The target is a bacterial four-helix bundle protein. The site combines its N-terminal stretch, a loop between helices and the neighbouring helical surfaces.

Target sequence: MGKIKSYEDLFVFQKADDLAVRIYEVTTAFPKHELYGLVSQMRRAAVSVPSNIVEGFTSHTRKEYVHFLRIAWGSLAELEYQIKFSKRIGYLKEKKVIDELVERTTEIGKMLNGLISKLKTSN

Starting minibinder: MREGETPEERRERLMKEAVARFAAARASGDDQLVRLFVRPGASFSTALFMYGLLQTDDDDVFSLFE

In silico complex, binder last:
Amino acid sequence: MGKIKSYEDLFVFQKADDLAVRIYEVTTAFPKHELYGLVSQMRRAAVSVPSNIVEGFTSHTRKEYVHFLRIAWGSLAELEYQIKFSKRIGYLKEKKVIDELVERTTEIGKMLNGLISKLKTSN
Amino acid sequence: MREGETPEERRERLMKEAVARFAAARASGDDQLVRLFVRPGASFSTALFMYGLLQTDDDDVFSLFE
């Protein structure tokens, strides 16, 4: 029997994965001419967050783990900007949806920073 | 590290020691950092791995899941 750990058990992965799905849903309402523009860029950034959490979780050292978590954090920051940009240009209009997405990116960012901090100090 | 111990025997010993340490911590409620990042109902392997990473200085935990 293998000793198999699963990234699916991490809160930060679950929330990042759910946010990525939500970004796919929300961007279906963006103009069709953005399909290969902003929509594509936002979806790439959104999926990159959980993808890098997964790569970090399968790493072999603390430094490698932190490295991938920092990449995930960078992708999240990019996505947060794109959400705010989408609001500014009128593609995201509902305040409730905008507030939801911003809150979710903030929550995941806090979890990533917390995890990174604990892995770096080990104390 | 015990002399004459094969790599497999060493891994089994380290796993046994890690499991015992985590079980004691969980029984006494000393696994609070694990609970911040790992869901209830998580696999034992995930919880054990994260305990080793978050609440000990033991980097041998990476080798237990190779």

All structures and binding changes here are a computational model's predictions, not observations. Mutated residues belong to the binder, and the residues they touch belong to the target.

The first mutant combines Leu33 to Asp, Phe37 to Leu and Asp57 to Pro. Leu33 rests against target Lys118, Phe37 covers Gly114 and Leu115, and Asp57 grazes Arg62 and the target's C-terminus. Predicted engagement intensifies, so this becomes the working design. Asp33 forms a salt bridge with Lys118, while Leu37 keeps the Leu115 contact and a backbone hydrogen bond to Phe11. Pro57's backbone bonds to Arg62, although binder Asp59 loses its salt bridge there. The new charge pairing plausibly helps, but no mutation is isolated.

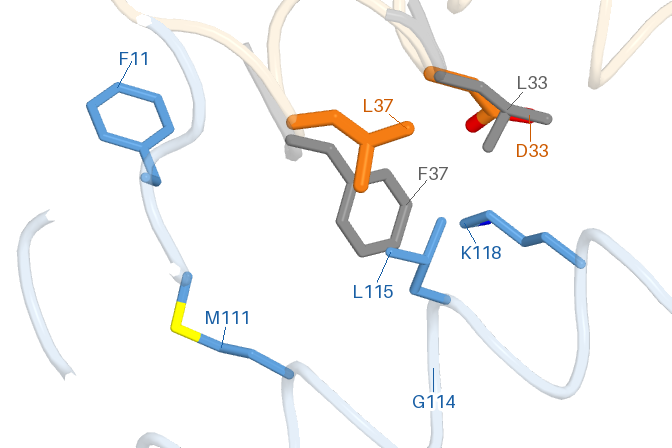
Phe37 to Leu and Leu33 to Asp near target Phe11, Leu115 and Lys118, with old side chains gray, new ones orange and target residues blue. These views use one predicted model apiece and draw its polar contacts as dashes; the text counts only contacts that most of the models share.

Next come Arg39 to Lys and Phe62 to Lys. Loop residue Arg39 salt-bridges target Asp9, and Phe62, in helix 4, lies along Ser59 to Arg62 and Tyr65. With both in place, predicted binding is far weaker than for the working design. Lys39 loses the salt bridge despite keeping the charge, and Lys62 hydrogen-bonds to the target backbone but leaves Arg62. Arginine's forked tip and the flat aromatic ring may both be hard to replace.

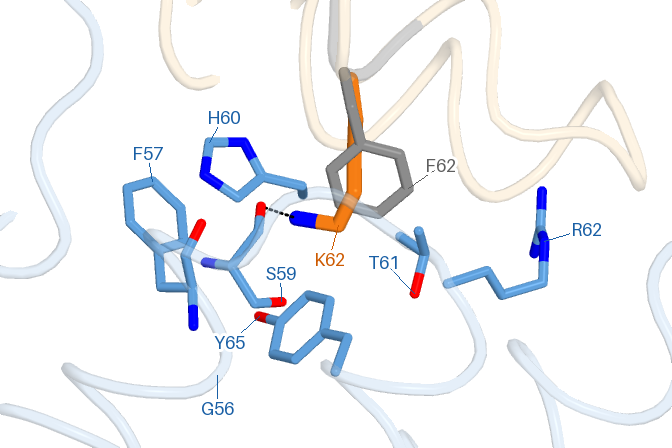
Phe62 to Lys beside target Phe57, Ser59, His60, Thr61, Arg62 and Tyr65.

Leu37 to Val, Ser45 to Glu and Phe65 to Asp alter residues that touch target Leu115, brush Lys3 to Lys5, and lean on Lys5, respectively. The model rates this a sharply affinity-reducing change. It cannot place the binder reliably, so I can only suspect that lost hydrophobic surface outweighs any attraction to the lysines.

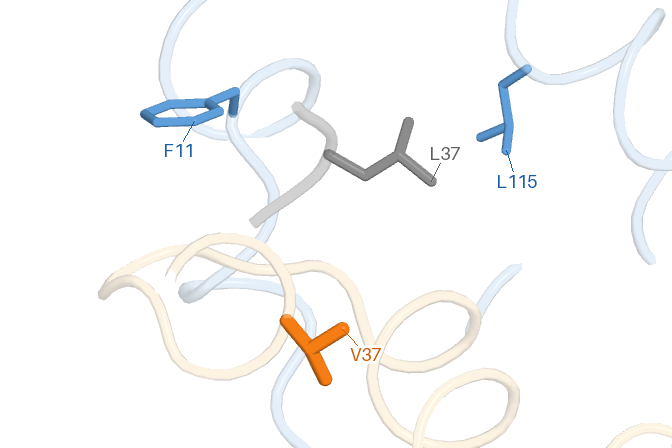
Leu37 to Val, overlaid on the earlier pose, near target Phe11 and Leu115.

Thr46 to Tyr is paired with Pro57 to Gln. Thr46, in helix 3, hydrogen-bonds to target Asp9 and the Ser6 backbone, while Pro57 sits against Ser122 and Asn123. Engagement likely fades drastically, leaving no dependable pose. A long aromatic side chain probably cannot put its hydroxyl where threonine does.

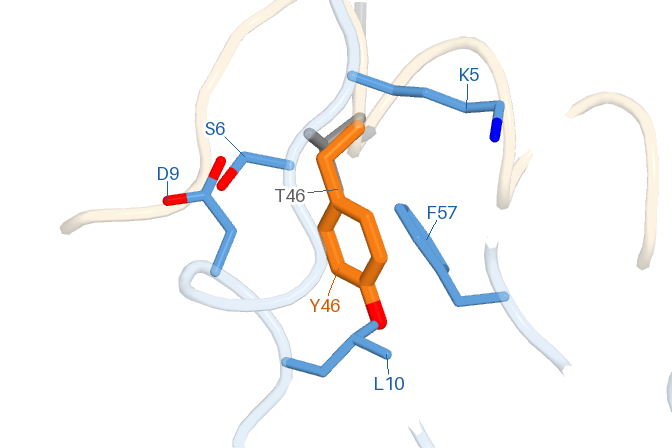
Thr46 to Tyr, overlaid on the earlier pose, near target Ser6, Asp9 and Phe57.

Another mutant carries Arg39 to Tyr and Thr56 to Gln, replacing the salt-bridge partner of target Asp9 and a loop residue whose backbone bonds to Arg62. With these in place, modelled binding is much weaker and the docking uncertain. Tyrosine has no positive charge to offer Asp9, which may contribute.

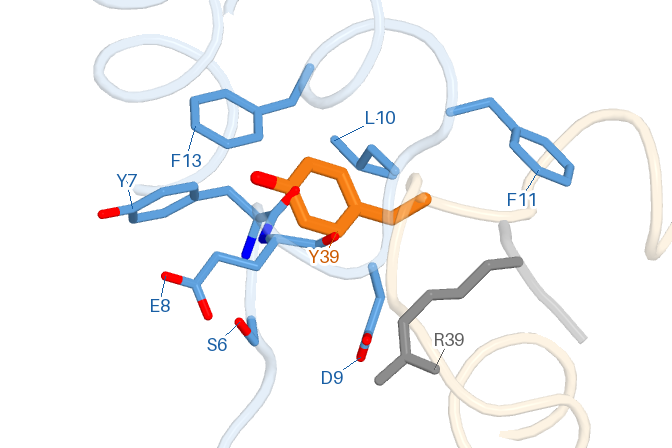
Arg39 to Tyr, overlaid on the earlier pose, near target Asp9 and Phe11.

Val38 to Ala trims a residue that skims target Asp9 to Phe11, and Pro57 to Glu changes the contact with Ser122 and Asn123. The pair is predicted to reduce affinity severely, and no clear binding mode emerges. Proline restricts the backbone, so removing it may loosen the loop that holds Arg62.

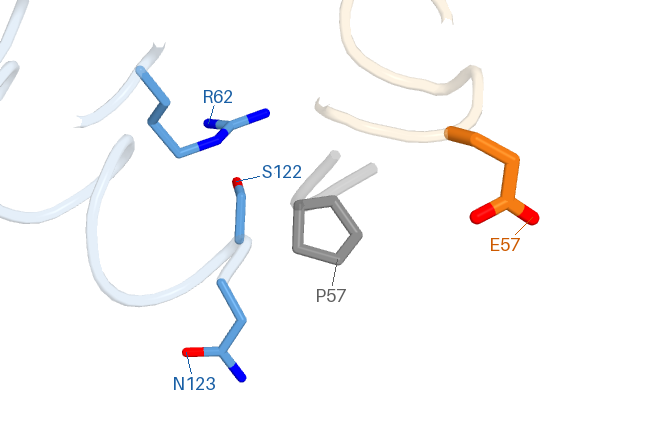
Pro57 to Glu, overlaid on the earlier pose, near target Arg62, Ser122 and Asn123.

Arg39 to Asn comes with Leu54 to Phe and Glu66 to Asp. Arg39 pairs with target Asp9, Leu54 meets Lys118, and Glu66 hardly reaches His60. Predicted engagement falls steeply, with no trustworthy complex. Asparagine is short and neutral, so the lost salt bridge is again a suspect.

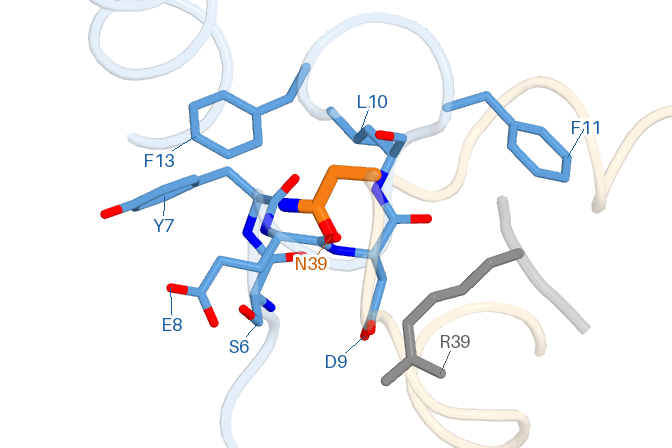
Arg39 to Asn, overlaid on the earlier pose, near target Asp9 and Phe11.

Ala42 to His and Ser45 to Trp enlarge small residues facing target Asp9 and Lys3 to Lys5. With both present, computed binding is far weaker and the pose unresolved. The rings may crowd the target's N-terminal stretch.

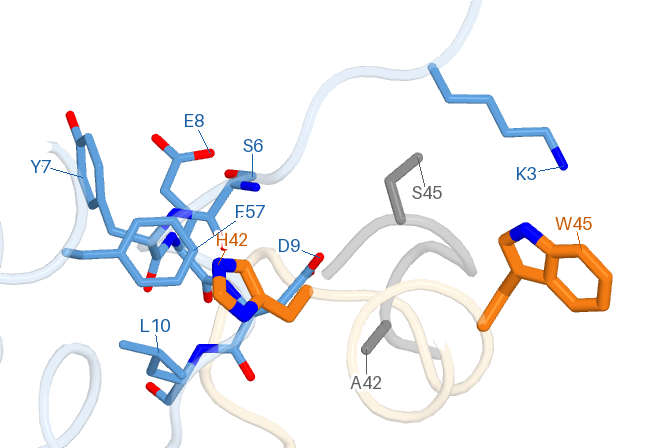
Ala42 to His and Ser45 to Trp, overlaid on the earlier pose, near target Lys3 and Asp9.

Leu36 to Trp and Ser45 to Asp both replace light contacts, with target Phe11 and Lys3 to Lys5 respectively. This is predicted to be an affinity-reducing change. Trp36 reaches Met111, Gly114 and Leu115, and Asp45 touches Lys3 and bonds to the Ile4 backbone, while binder Pro57 leaves Ser122. The contacts don't readily explain the decline.

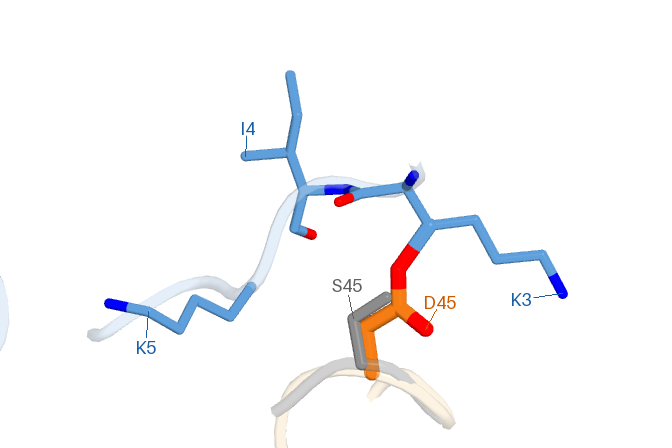
Ser45 to Asp beside target Lys3, Ile4 and Lys5.

Phe49 to Ile and Leu54 to Asp both fall in helix 3, where Phe49 nestles against target Lys5 and Phe57 and Leu54 against Lys118. Engagement likely drops heavily, and the placement is unreliable. Leu54 may suit the greasy stem of that lysine, an interaction aspartate would sacrifice along with the loss of Phe49's ring.

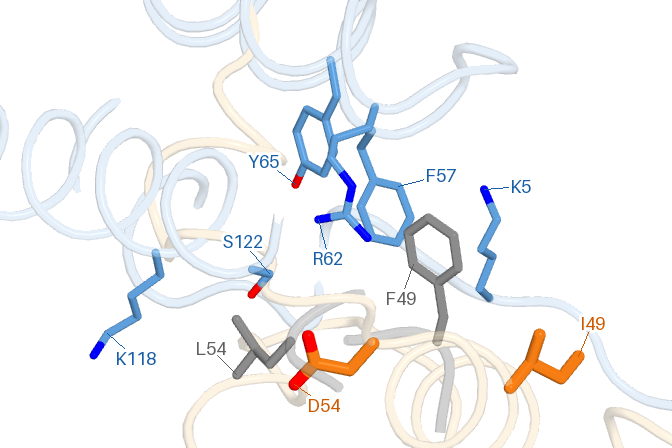
Phe49 to Ile and Leu54 to Asp, overlaid on the earlier pose, near target Lys5, Phe57 and Lys118.

Ala42 to Gly, at the target Asp9 contact, is combined with Leu54 to Phe, at Lys118. Predicted binding is much weaker, without a settled pose. Glycine could slacken the loop, or phenylalanine could fit poorly where leucine sat.

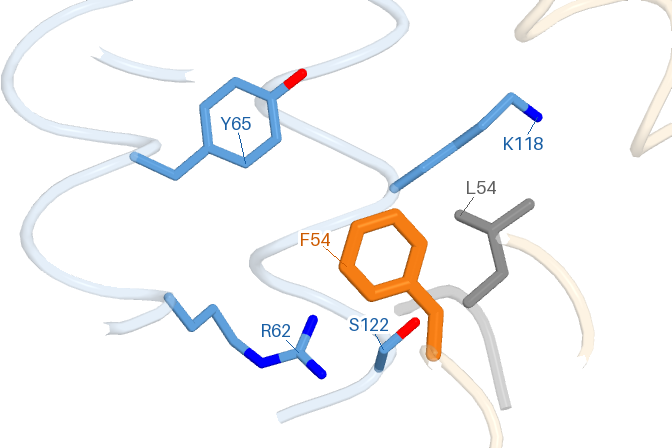
Leu54 to Phe, overlaid on the earlier pose, near target Arg62, Tyr65 and Lys118.

Asp30 to Lys and Gly52 to Leu change helical positions with no steady target contact. The model calls this affinity-enhancing, and both mutations join the working design. Lys30 stays clear and Leu52 only grazes target Arg62, but binder Leu53 regains side-chain contact with Arg62 as Phe62 leaves Tyr65. Leucine favors helices more than glycine does, so a steadier helix 3 is one possible reason.

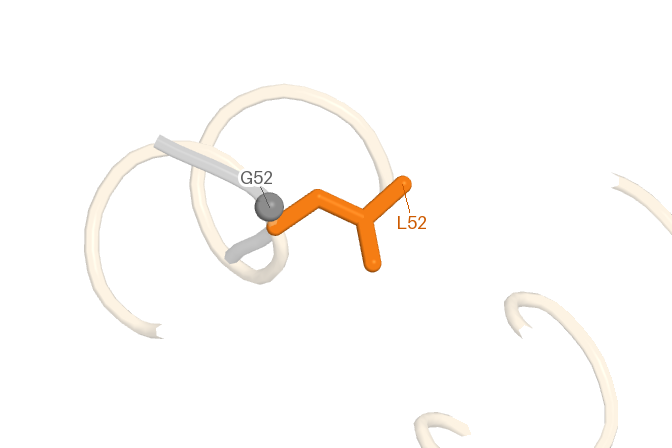
Gly52 to Leu, with no target residue close enough to draw.

Ala18 to Gly is away from the interface, and the accompanying Glu66 to Gln changes the C-terminal residue that brushes target His60. Predicted engagement strengthens, and both are carried forward. Gln66 now lies against Gly2 and Ile4 and makes backbone hydrogen bonds with Lys3 and Lys5. Binder Leu64 also bonds to the Lys3 backbone, and Ser45 to that of Ile4. This strand-like pairing probably explains the gain, though Gly18's share is unknown.

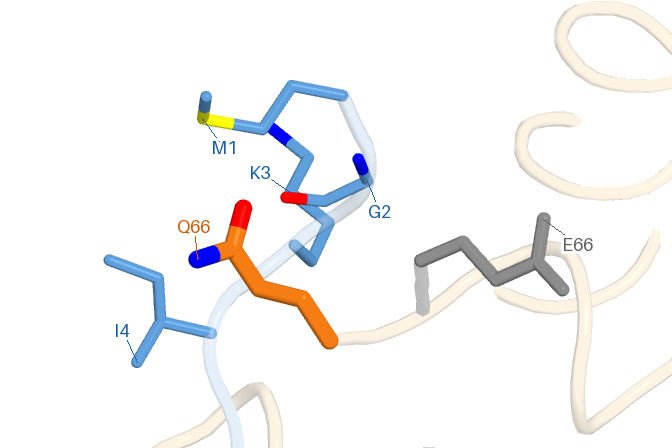
Glu66 to Gln near target Met1 to Ile4, with the old binder overlaid on the new pose.

Leu53 to Gln, Leu54 to Tyr and Asp58 to Trp follow. Leu53 contacts target Arg62, Tyr65 and Leu119, Leu54 touches Lys118, and Asp58's backbone bonds to Arg62. With all three in place, modelled binding is far weaker. Gln53 hydrogen-bonds to Tyr65 and Tyr54 to Ser122, but positions 53 and 58 both release Arg62, and distant contacts with Lys3, Phe11 and Phe57 disappear. The new bonds apparently cannot offset a less snug fit.

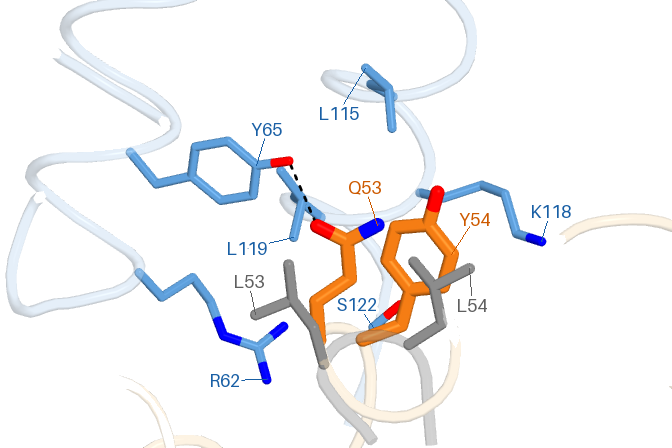
Leu54 to Tyr and Leu53 to Gln among target Arg62, Tyr65, Lys118, Leu119 and Ser122.

Thr46 to Ile, Phe49 to Tyr and Pro57 to Gln replace the residues that bond to target Ser6 and Asp9, touch Lys5 and Phe57, and bond to Arg62. The set is predicted to cut affinity sharply. Ile46 loses threonine's hydrogen bonds, Tyr49 trades Lys5 for Lys3, and binder Ser43 loses its backbone bond to Asp9. Gln57 gains a bond to Ser122, but the damage around Asp9 probably dominates.

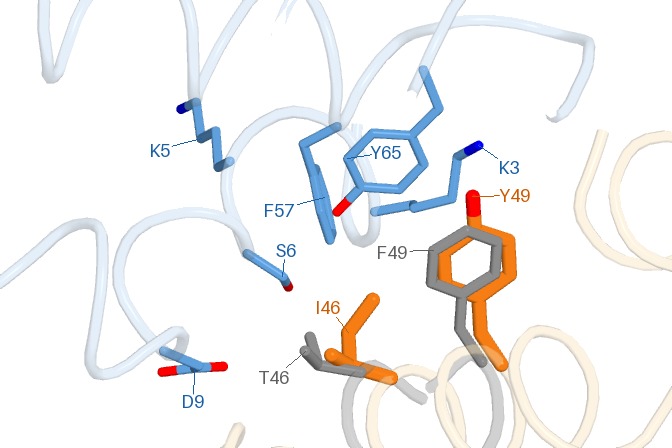
Thr46 to Ile and Phe49 to Tyr near target Lys3, Lys5, Ser6, Asp9 and Phe57.

Phe49 to Ser, Leu54 to Pro and Phe62 to Met change the contacts with target Lys5 and Phe57, with Lys118, and with the Ser59 loop. Engagement likely collapses, and no credible pose remains. Two aromatic rings are gone, and proline may distort helix 3.

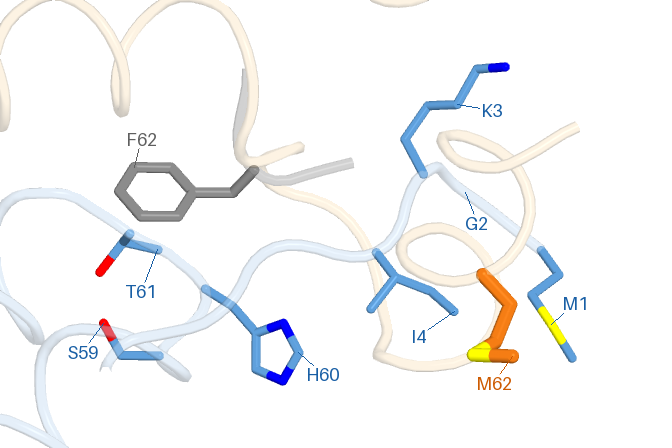
Phe62 to Met, overlaid on the earlier pose, near target Ser59, His60 and Thr61.

The best design carries Ala18 to Gly, Asp30 to Lys, Leu33 to Asp, Phe37 to Leu, Gly52 to Leu, Asp57 to Pro and Glu66 to Gln. It is predicted to bind far better than the start, with a confidently modelled interface.

Final sequence: MREGETPEERRERLMKEGVARFAAARASGKDQDVRLLVRPGASFSTALFMYLLLQTPDDDVFSLFQ

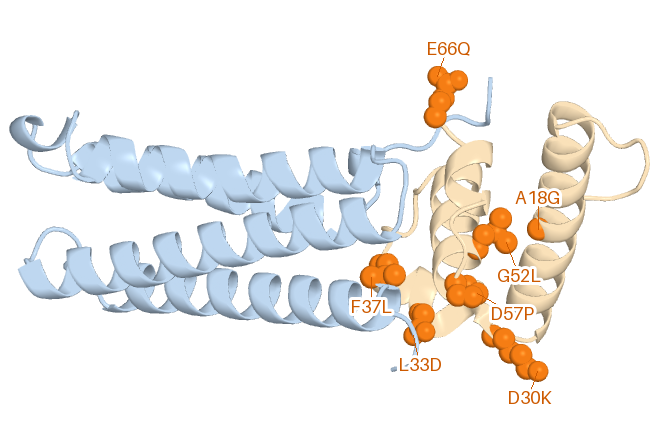
The final complex, with the target pale blue, the binder pale orange and side chains that differ from the start as orange spheres.

Since mutations always came in groups, single-position preferences are inferences. The predictions favor surrounding target Asp9 with the binder's charged Arg39 and the hydroxyls of Ser43 and Thr46, while keeping Ala42 and Ser45 small. They favor aromatic Phe49 against target Phe57, aromatic Phe62 along the Ser59 loop, and leucines at 37, 53 and 54 against Leu115, Leu119 and Lys118. Acidic Asp33 and Asp59 complement target Lys118 and Arg62, the Pro57 loop offers Arg62 backbone bonds, and a tail ending in neutral Gln66 pairs with the target's N-terminus. They disfavor bulky or acidic residues at binder position 45, replacing Arg39, Thr46 or Pro57, and trading those hydrophobic contacts for polar ones, even when new hydrogen bonds appear.